Student: What surface does the binder cover on this target, a bacterial adenine phosphoribosyltransferase?

Target: MANHAKLPIPSVDGLSRMLRDVQDFPKPGIVFKDITPLLADPAALSLAVEFLTQPFRDKHVDLVVGAESRGFIFGTAVARNLSAGFVPIRKPGKLPYRTKKVEYALEYGADAVEIHEDAIGPGDRVLMIDDLLATGGTMAACCELVRTLGGEIVGVAFLIELVFLNGRKKFHGMPIHSVIRIGDGKEPVTTDF

Starting binder: SAAEKRENRRLYTEASVLAVRAEAKIKNPRDKARYRRIIRRIFEGFERLDLKALRRLARKNIRILKEALEKGMPAEELLRKLERLRREIERVLQ

A model of the two together, with the target as the first chain:
């Protein structure tokens, strides 16, 4: 019981109620969607992984790619469900051995990500996984790395999408799946603060 | 007891995942909507049952859902079995 008494209803609405809203984090005016109560609850964790997995069970996924750090959590679980391998993407200098790097613009400044140069072979069928879609810059860079290695991206999936940021536009022409969509007006399940 | 609560949490988790997997197999939108309503009421009932009843009835739910996934059960048959379970849960809660 001790810190996690709430049992989810096996639905997206039930799952979304496991998110904790943290006001003014990391800075004023932001409401951070904290997934840690979801991660700590065995039913909610299992449901999140199942909702991320379902659309891709029949897509013959060879590899799941996830960016550090939170993409590792769901990415490895989904990979196991799909009998696929997992490939991490990390910040520069964190992966040992030979890597490929891509830099991408942020609203303020720039960032970069790296993947092992031998992680993905031409024609490998790849599912991209992360916990959150905001502006989409990080995932778009991850997709670029995968394509550079010759991977075929069969989908991009997120646990949470902040719809009002319209990050999904960066993935035009690719199958995109979001489990919990926030701010789309059709299903405002976590808009109370 | 703590052991009973831990076992019931495990059963609840298994039933939850199976329910979502079985939902994905239902192609007819009308059947899927009906399925969602029945499952919602079943799980709302689970939250109100005592430990012994929850263990028994969650195990029954799991049996139905596993059979449906293993055998490719027609949606009409699955709905009928789940509706019977829902009614049993609500009778216990009276």
């Amino acid at each position: 019981m001790a810190n996690h008494a709430k049992l989810p209803i096996p639905s997206v609405d039930g799952l979304s109620r496991m998110l904790r809203d943290v006001q003014d984090f990391p800075k004023p005016g932001i409401v951070f969607k904290d997934i840690t109560p979801l991660l700590a609850d065995p039913a909610a964790l299992s449901l999140a992984v199942e909702f991320l997995t379902q659309p891709f069970r029949d897509k013959h996924v060879d590899l799941v790619v996830g960016a550090e750090s939170r993409g590792f959590i769901f990415g490895t679980a989904v990979a196991r469900n799909l009998s696929a391998g997992f490939v991490p993407i990390r910040k520069p200098g964190k992966l040992p051995y030979r890597t490929k790097k891509v830099e991408y613009a942020l609203e303020y400044g720039a960032d970069a990500v790296e993947i092992h140069e031998d992680a993905i072979g031409p024609g490998d069928r790849v599912l991209m996984i992360d916990d959150l879609l905001a502006t989409g810059g990080t995932m778009a860079a991850c997709c670029e790395l995968v394509r550079t290695l010759g991977g075929e991206i069969v989908g991009v999936a997120f646990l949470i999408e902040l719809v009002f940021l319209n990050g999904r536009k960066k993935f035009h022409g690719m199958p995109i799946h979001s489990v919990i969509r926030i701010g789309d007006g059709k299903e405002p399940v976590t808009t109370d603060f | 007891s703590a052991a009973e609560k831990r076992e019931n949490r495990r059963l609840y988790t298994e039933a939850s995942v199976l329910a979502v997997r079985a939902e994905a197999k239902i192609k007819n939108p009308r059947d899927k909507a009906r399925y969602r309503r029945i499952i919602r009421r079943i799980f709302e009932g689970f939250e109100r049952l005592d430990l012994k009843a929850l263990r028994r009835l969650a195990r029954k739910n799991i049996r139905i859902l596993k059979e449906a996934l293993e055998k490719g059960m027609p949606a009409e048959e699955l709905l009928r079995k789940l509706e019977r379970l829902r009614r049993e849960i609500e009778r216990v809660l009276q």

Tutor: It covers a loop near the target's N-terminus, including P8 and P10, and a helical stretch running from P42 to Q54, with R57 just beyond. The binder's first helix makes most of the contacts, and its second reaches the loop. All structures and binding outcomes here are predicted by computation, not measured.

Student: The first round is R21->Y/I39->V. Binder R21 lies against target E50, near the like-charged R57, and binder I39 grazes target P10. What happens?

Tutor: The pair is far inferior to the starting design by the score, with no reliable placement on the target. Losing a positive charge beside E50 may hurt, but the two replacements cannot be separated.

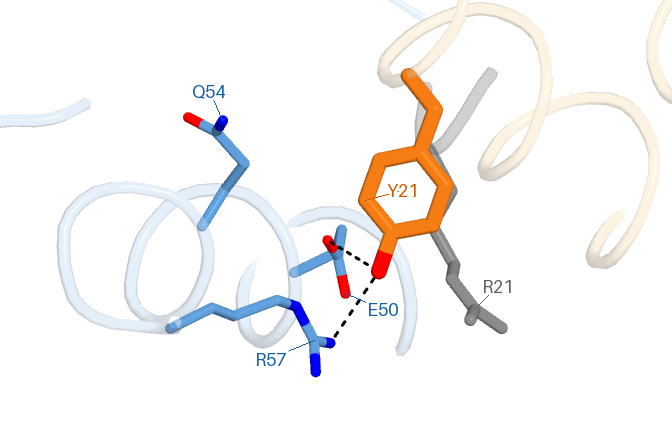
Binder R21->Y is shown near target E50, Q54 and R57, with the old side chain gray, the new one orange and target residues blue. Throughout, dashed lines are the polar contacts of just the one model drawn; a bond that most other predictions lack is treated as absent in the text.

Student: What about V20->L? That binder valine sits against target P10, L47 and F51.

Tutor: By the score, leucine is inferior. It keeps target L47 and F51 and adds E50, but loses P10. Compact valine probably fits better between the target's loop and helix.

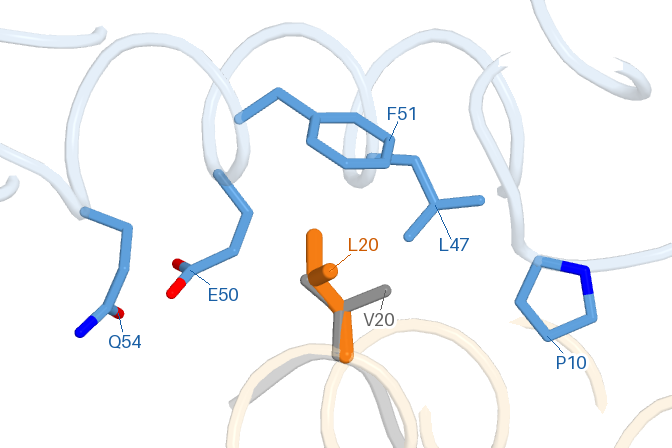
Binder V20->L is shown with target P10, L47, E50, F51 and Q54.

Student: Next is A24->I/F43->Q. Binder A24 touches target Q54, and F43, on the binder's second helix, rests on target P10.

Tutor: This design is far inferior by the score, and its position is uncertain. Aromatic rings stack well on proline, so a polar glutamine may be a poor substitute, though the isoleucine could also contribute.

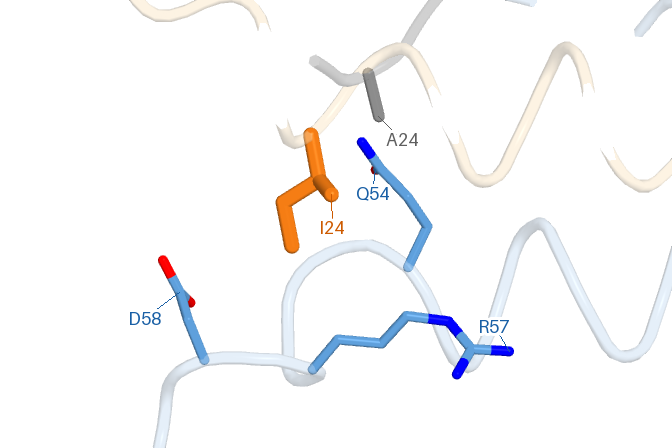
Binder A24->I is shown with target Q54, R57 and D58.

Student: And R9->K/V17->A/V20->A? Binder R9 meets target P42, V17 meets target S46 and E50, and V20 meets target P10, L47 and F51.

Tutor: The result is far inferior by the score, without a dependable pose. Trimming both valines plausibly strips nonpolar surface from the middle of the interface, although the lysine's share is unknown.

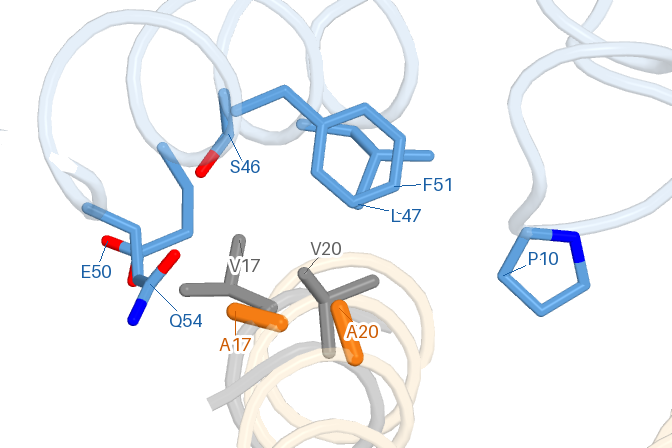
Binder V20->A/V17->A is shown with target P10, S46, L47, E50, F51 and Q54.

Student: How does R21->H fare alone, replacing the binder arginine beside target E50 and R57?

Tutor: Histidine is far inferior by the score and yields no trustworthy complex. It is shorter and mostly uncharged, which suggests that reach or positive charge near E50 matters more than relieving repulsion from R57.

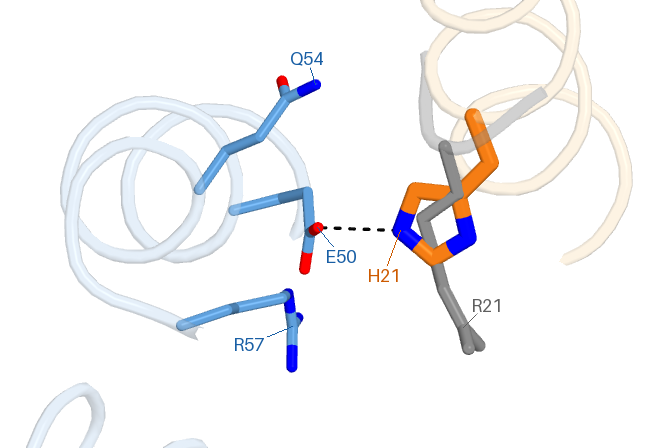
Binder R21->H is shown with target E50, Q54 and R57.

Student: Then comes A24->Q/F43->N, at the binder residues touching target Q54 and P10, respectively.

Tutor: That combination is inferior by the score, and the binder cannot be placed with confidence. Again the ring over P10 gives way to a polar amide, a possible cause, but again position 24 changes too.

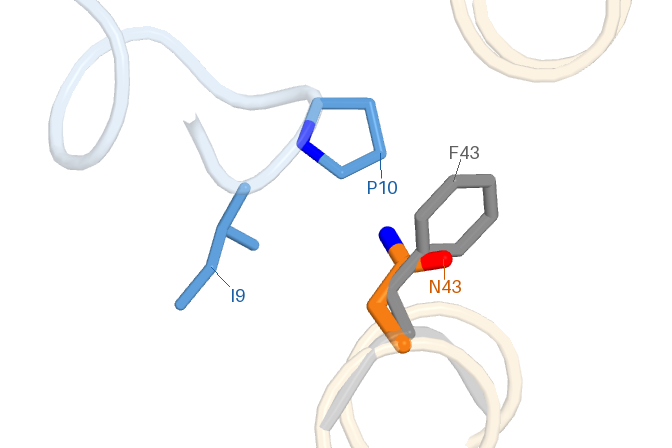
Binder F43->N is shown near target I9 and P10, with the variant laid onto the earlier design's pose.

Student: What does V20->K/R21->E do? The binder's valine contacts target P10, L47 and F51, and its arginine contacts target E50.

Tutor: It makes the design far inferior by the score, with no convincing pose. Either replacement could be responsible: lysine brings charge to a greasy patch, and glutamate would face the negative E50.

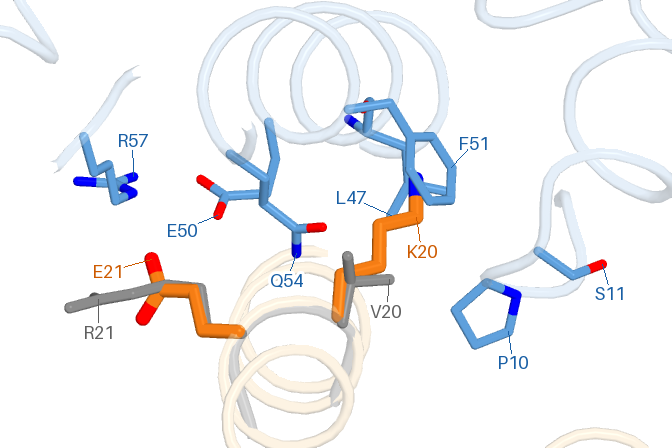
Binder V20->K/R21->E is overlaid on the earlier design's pose, near target P10, L47, E50, F51 and R57.

Student: Now R9->P/Y12->L. Binder R9 touches target P42, while binder Y12 lies on target A43 and hydrogen-bonds to the backbone of target P8.

Tutor: By the score, this is inferior. The proline makes no lasting contact, and the leucine touches target L7 instead of tyrosine's partners. Elsewhere, binder A19 reaches target P10, binder F46 reaches target L7, and binder R40 nears the like-charged target R17. Proline may disturb the helix, or leucine may cover A43 less well than a ring.

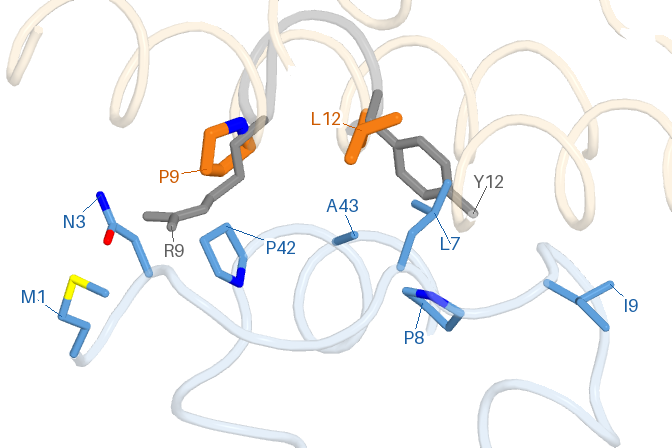
Binder Y12->L/R9->P is shown with target L7, P8, I9, P42 and A43.

Student: Y12->F removes just the hydroxyl from the binder residue that contacts target P8 and A43. Does it matter?

Tutor: The two are about level by the score, and tyrosine stays. Phenylalanine loses the hydrogen bond but still covers target A43, while binder R40 gains contact with target I9. The hydroxyl appears dispensable.

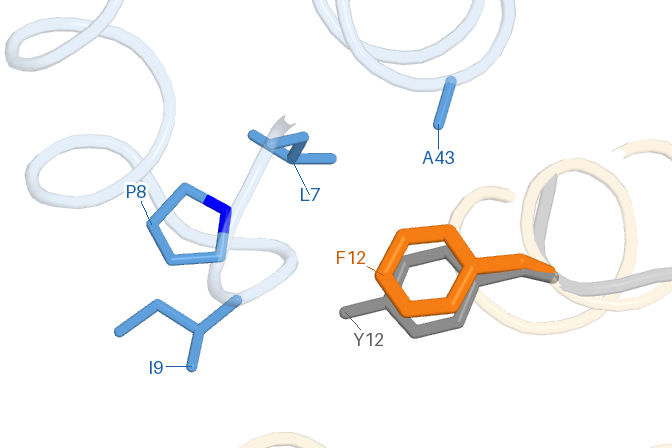
Binder Y12->F is shown with target L7, P8, I9 and A43.

Student: What about E47->A, where a glutamate on the binder's second helix only brushes target L7?

Tutor: Alanine is superior by the score, so this becomes the best design so far. It also only brushes L7, so contacts do not explain the gain. Removing charge beside a nonpolar loop residue may help, as may alanine's preference for helices.

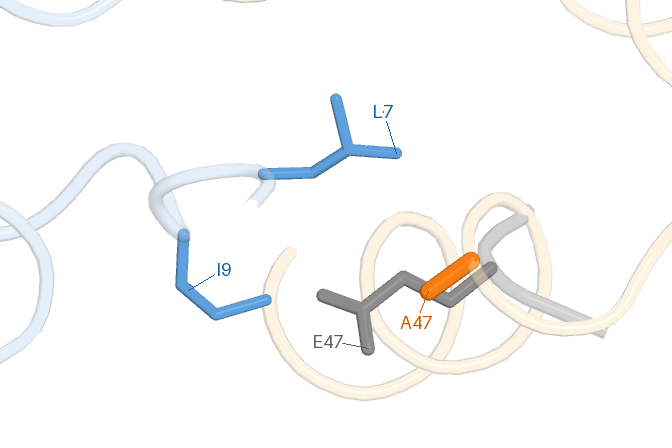
Binder E47->A is shown with target L7 and I9.

Student: On that background comes A24->V/L51->E. Binder A24 touches target Q54, and L51, on the binder's third helix, has no consistent target contact.

Tutor: The pair is superior by the score, and both are carried forward. Valine still lies against target Q54, and the glutamate stays out of contact. Valine may fill the space better, or glutamate may suit the binder's surface; neither is tested alone.

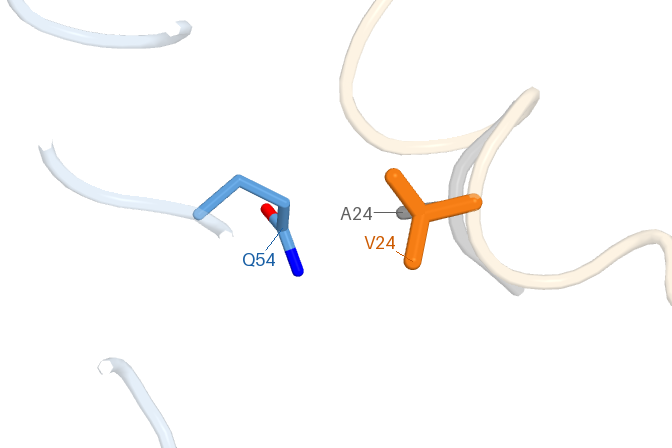
Binder A24->V is shown with target Q54.

Student: Next is V20->H/I39->F/E44->V. Binder V20 now contacts target P10, E50 and F51, binder I39 rests on target P10, and binder E44 skims target I9.

Tutor: Against the best design so far, this is far inferior by the score, and no reliable pose emerges. Two new rings might crowd P10, although the loss of the glutamate could also matter.

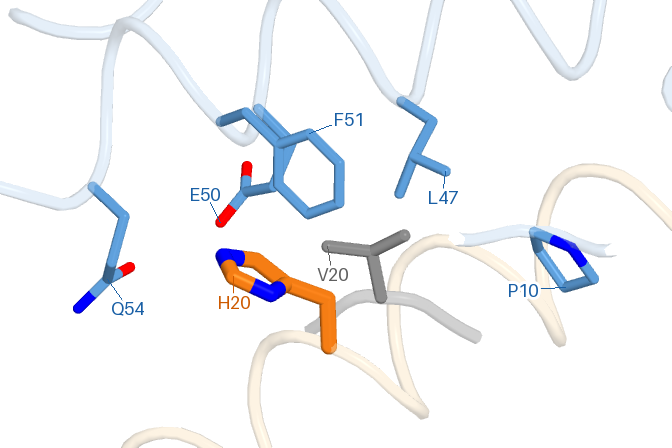
Binder V20->H is shown with target P10, L47, E50, F51 and Q54.

Student: And V17->Y, at the binder valine lying across target S46 and E50?

Tutor: Tyrosine proves far inferior by the score. It keeps E50 but loses S46, and new contacts from binder T13 to target P42 and from binder V20 to target L47 do not compensate. The ring is probably too bulky to nestle against the target helix.

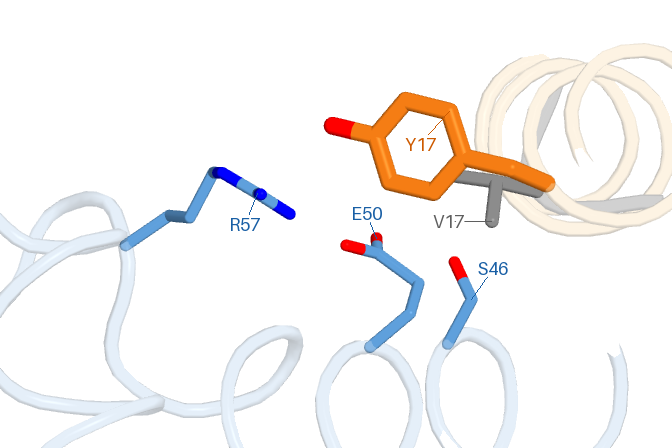
Binder V17->Y is shown with target S46, E50 and R57.

Student: What of R21->E/R40->V/F43->L? Binder R21 contacts target E50, binder R40 touches target I9 near the like-charged target R17, and binder F43 covers target P10.

Tutor: By the score, the trio is far inferior, and its placement is doubtful. Reversing the charge beside E50 is a plausible cause, but two contacts with the target loop change as well.

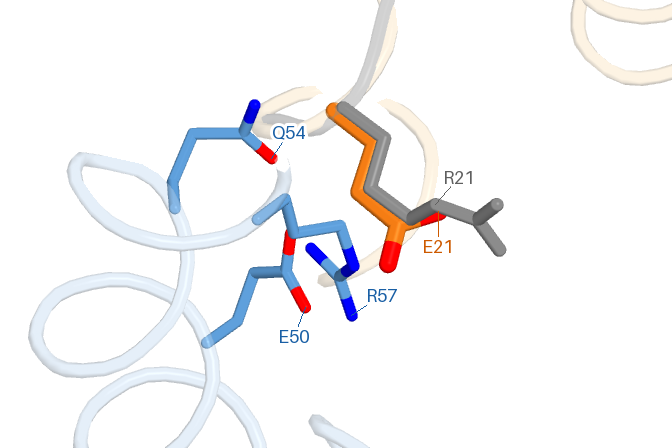
Binder R21->E is shown near target E50, Q54 and R57, with the variant placed on the earlier design's pose.

Student: Then R21->S/E44->Q/F46->K. Binder R21 again starts against target E50, binder E44 grazes target I9, and binder F46 makes no regular target contact.

Tutor: This too is far inferior by the score, with no credible pose. Serine lacks arginine's length and charge, and replacing the phenylalanine might also weaken the binder's own fold.

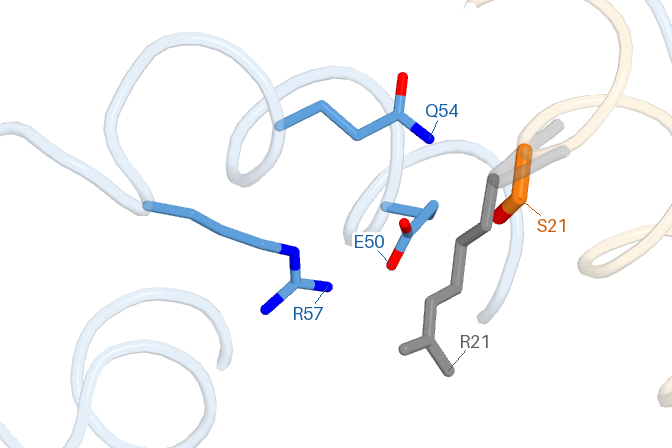
Binder R21->S is shown with target E50, Q54 and R57.

Student: How about S16->Y/F43->G/F46->S? Binder S16 sits against target L47, binder F43 against target P10, and binder F46 is largely clear of the target.

Tutor: The variant is far inferior by the score and cannot be positioned reliably. Tyrosine may not fit where serine does, while losing two phenylalanines could both uncover P10 and loosen the second helix.

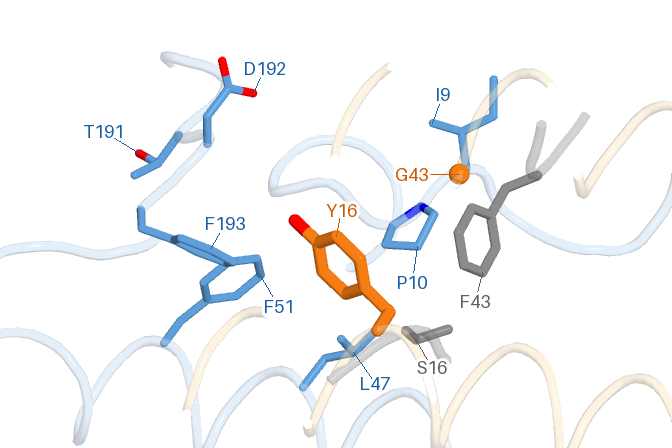
Binder S16->Y/F43->G is shown with target residues including I9, P10, L47 and F51.

Student: Now R21->K/L54->M/A58->L. Binder R21 lies by target E50 and R57, while L54 and A58, on the binder's third helix, have no stable target contacts.

Tutor: Together they are superior by the score, and all three join the best design so far. Lysine keeps the contact with E50 and remains near R57, methionine grazes target L7, and the new leucine stays off the target. Binder R9 also gains target L7, and binder V20 gains target L47. Lysine preserves a long, positive side chain, but the gain could equally come from the third helix.

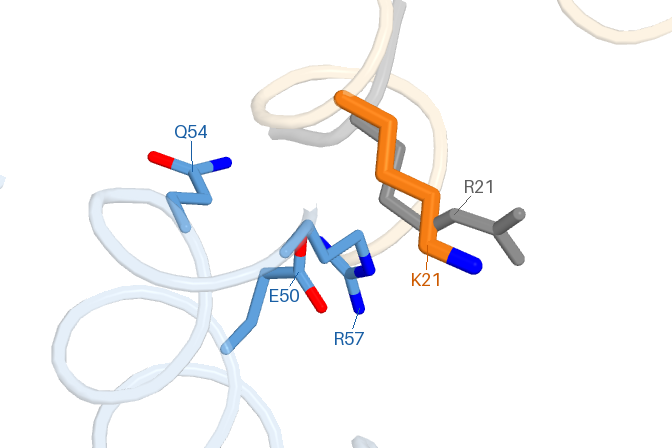
Binder R21->K is shown with target E50, Q54 and R57.

Student: What happens with A19->N/R40->K? Binder A19 rests on target P10, and binder R40 on target I9.

Tutor: That design is far inferior by the score and is not kept. Lysine still touches I9, but asparagine loses P10, and binder V20 loses both its contact with target L47 and its backbone hydrogen bond to target Q54. A larger, polar residue at 19 may unseat the first helix, though the lysine cannot be excluded.

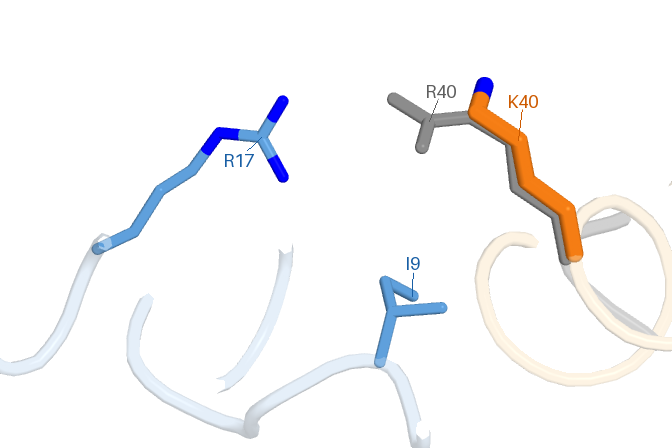
Binder R40->K is shown with target I9 and R17.

Student: Which design is best overall?

Tutor: The one carrying R21->K/A24->V/E47->A/L51->E/L54->M/A58->L. It is far superior to the start by the score, and its interface is predicted with confidence.

Final binder: SAAEKRENRRLYTEASVLAVKAEVKIKNPRDKARYRRIIRRIFEGFARLDEKAMRRLLRKNIRILKEALEKGMPAEELLRKLERLRREIERVLQ

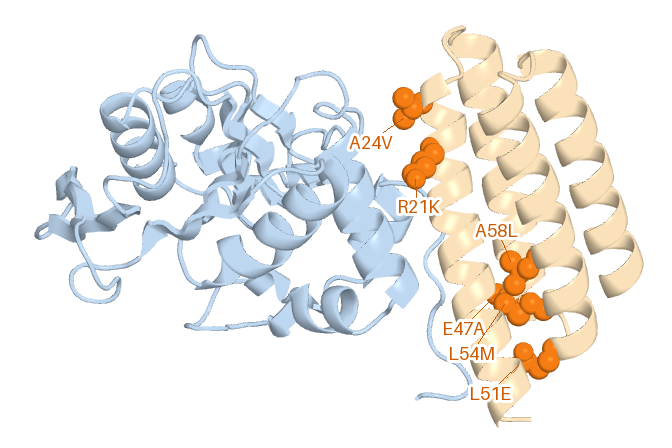
The whole final complex is shown with the target pale blue, the binder pale orange and side chains that differ from the start as orange spheres.

Student: So what does this target want from a binder?

Tutor: The predictions favor a first helix with compact side chains at its center: V20 among target P10, L47, E50 and F51, V17 against target S46 and E50, and small S16 and A19 against target L47 and P10, respectively. They favor a long, positive residue at binder 21 beside target E50, and valine suits binder 24 beside target Q54.

At that helix's other end, either tyrosine or phenylalanine at binder 12 covers target A43. In the final model, binder T13 hydrogen-bonds to the backbone of target A43, and binder R9 forms a salt bridge with target D41. From the second helix, nonpolar I39 and F43 cover target P10 and R40 lies on target I9, though these are only ever changed in combination. Alanine is preferred to glutamate at binder 47, near target L7.

The clearest things to avoid for predicted binding are added bulk at binder 17 or 20 and loss of the long, positive side chain at 21. On weaker evidence, the predictions also argue against shrinking both central valines or putting polar replacements around target P10.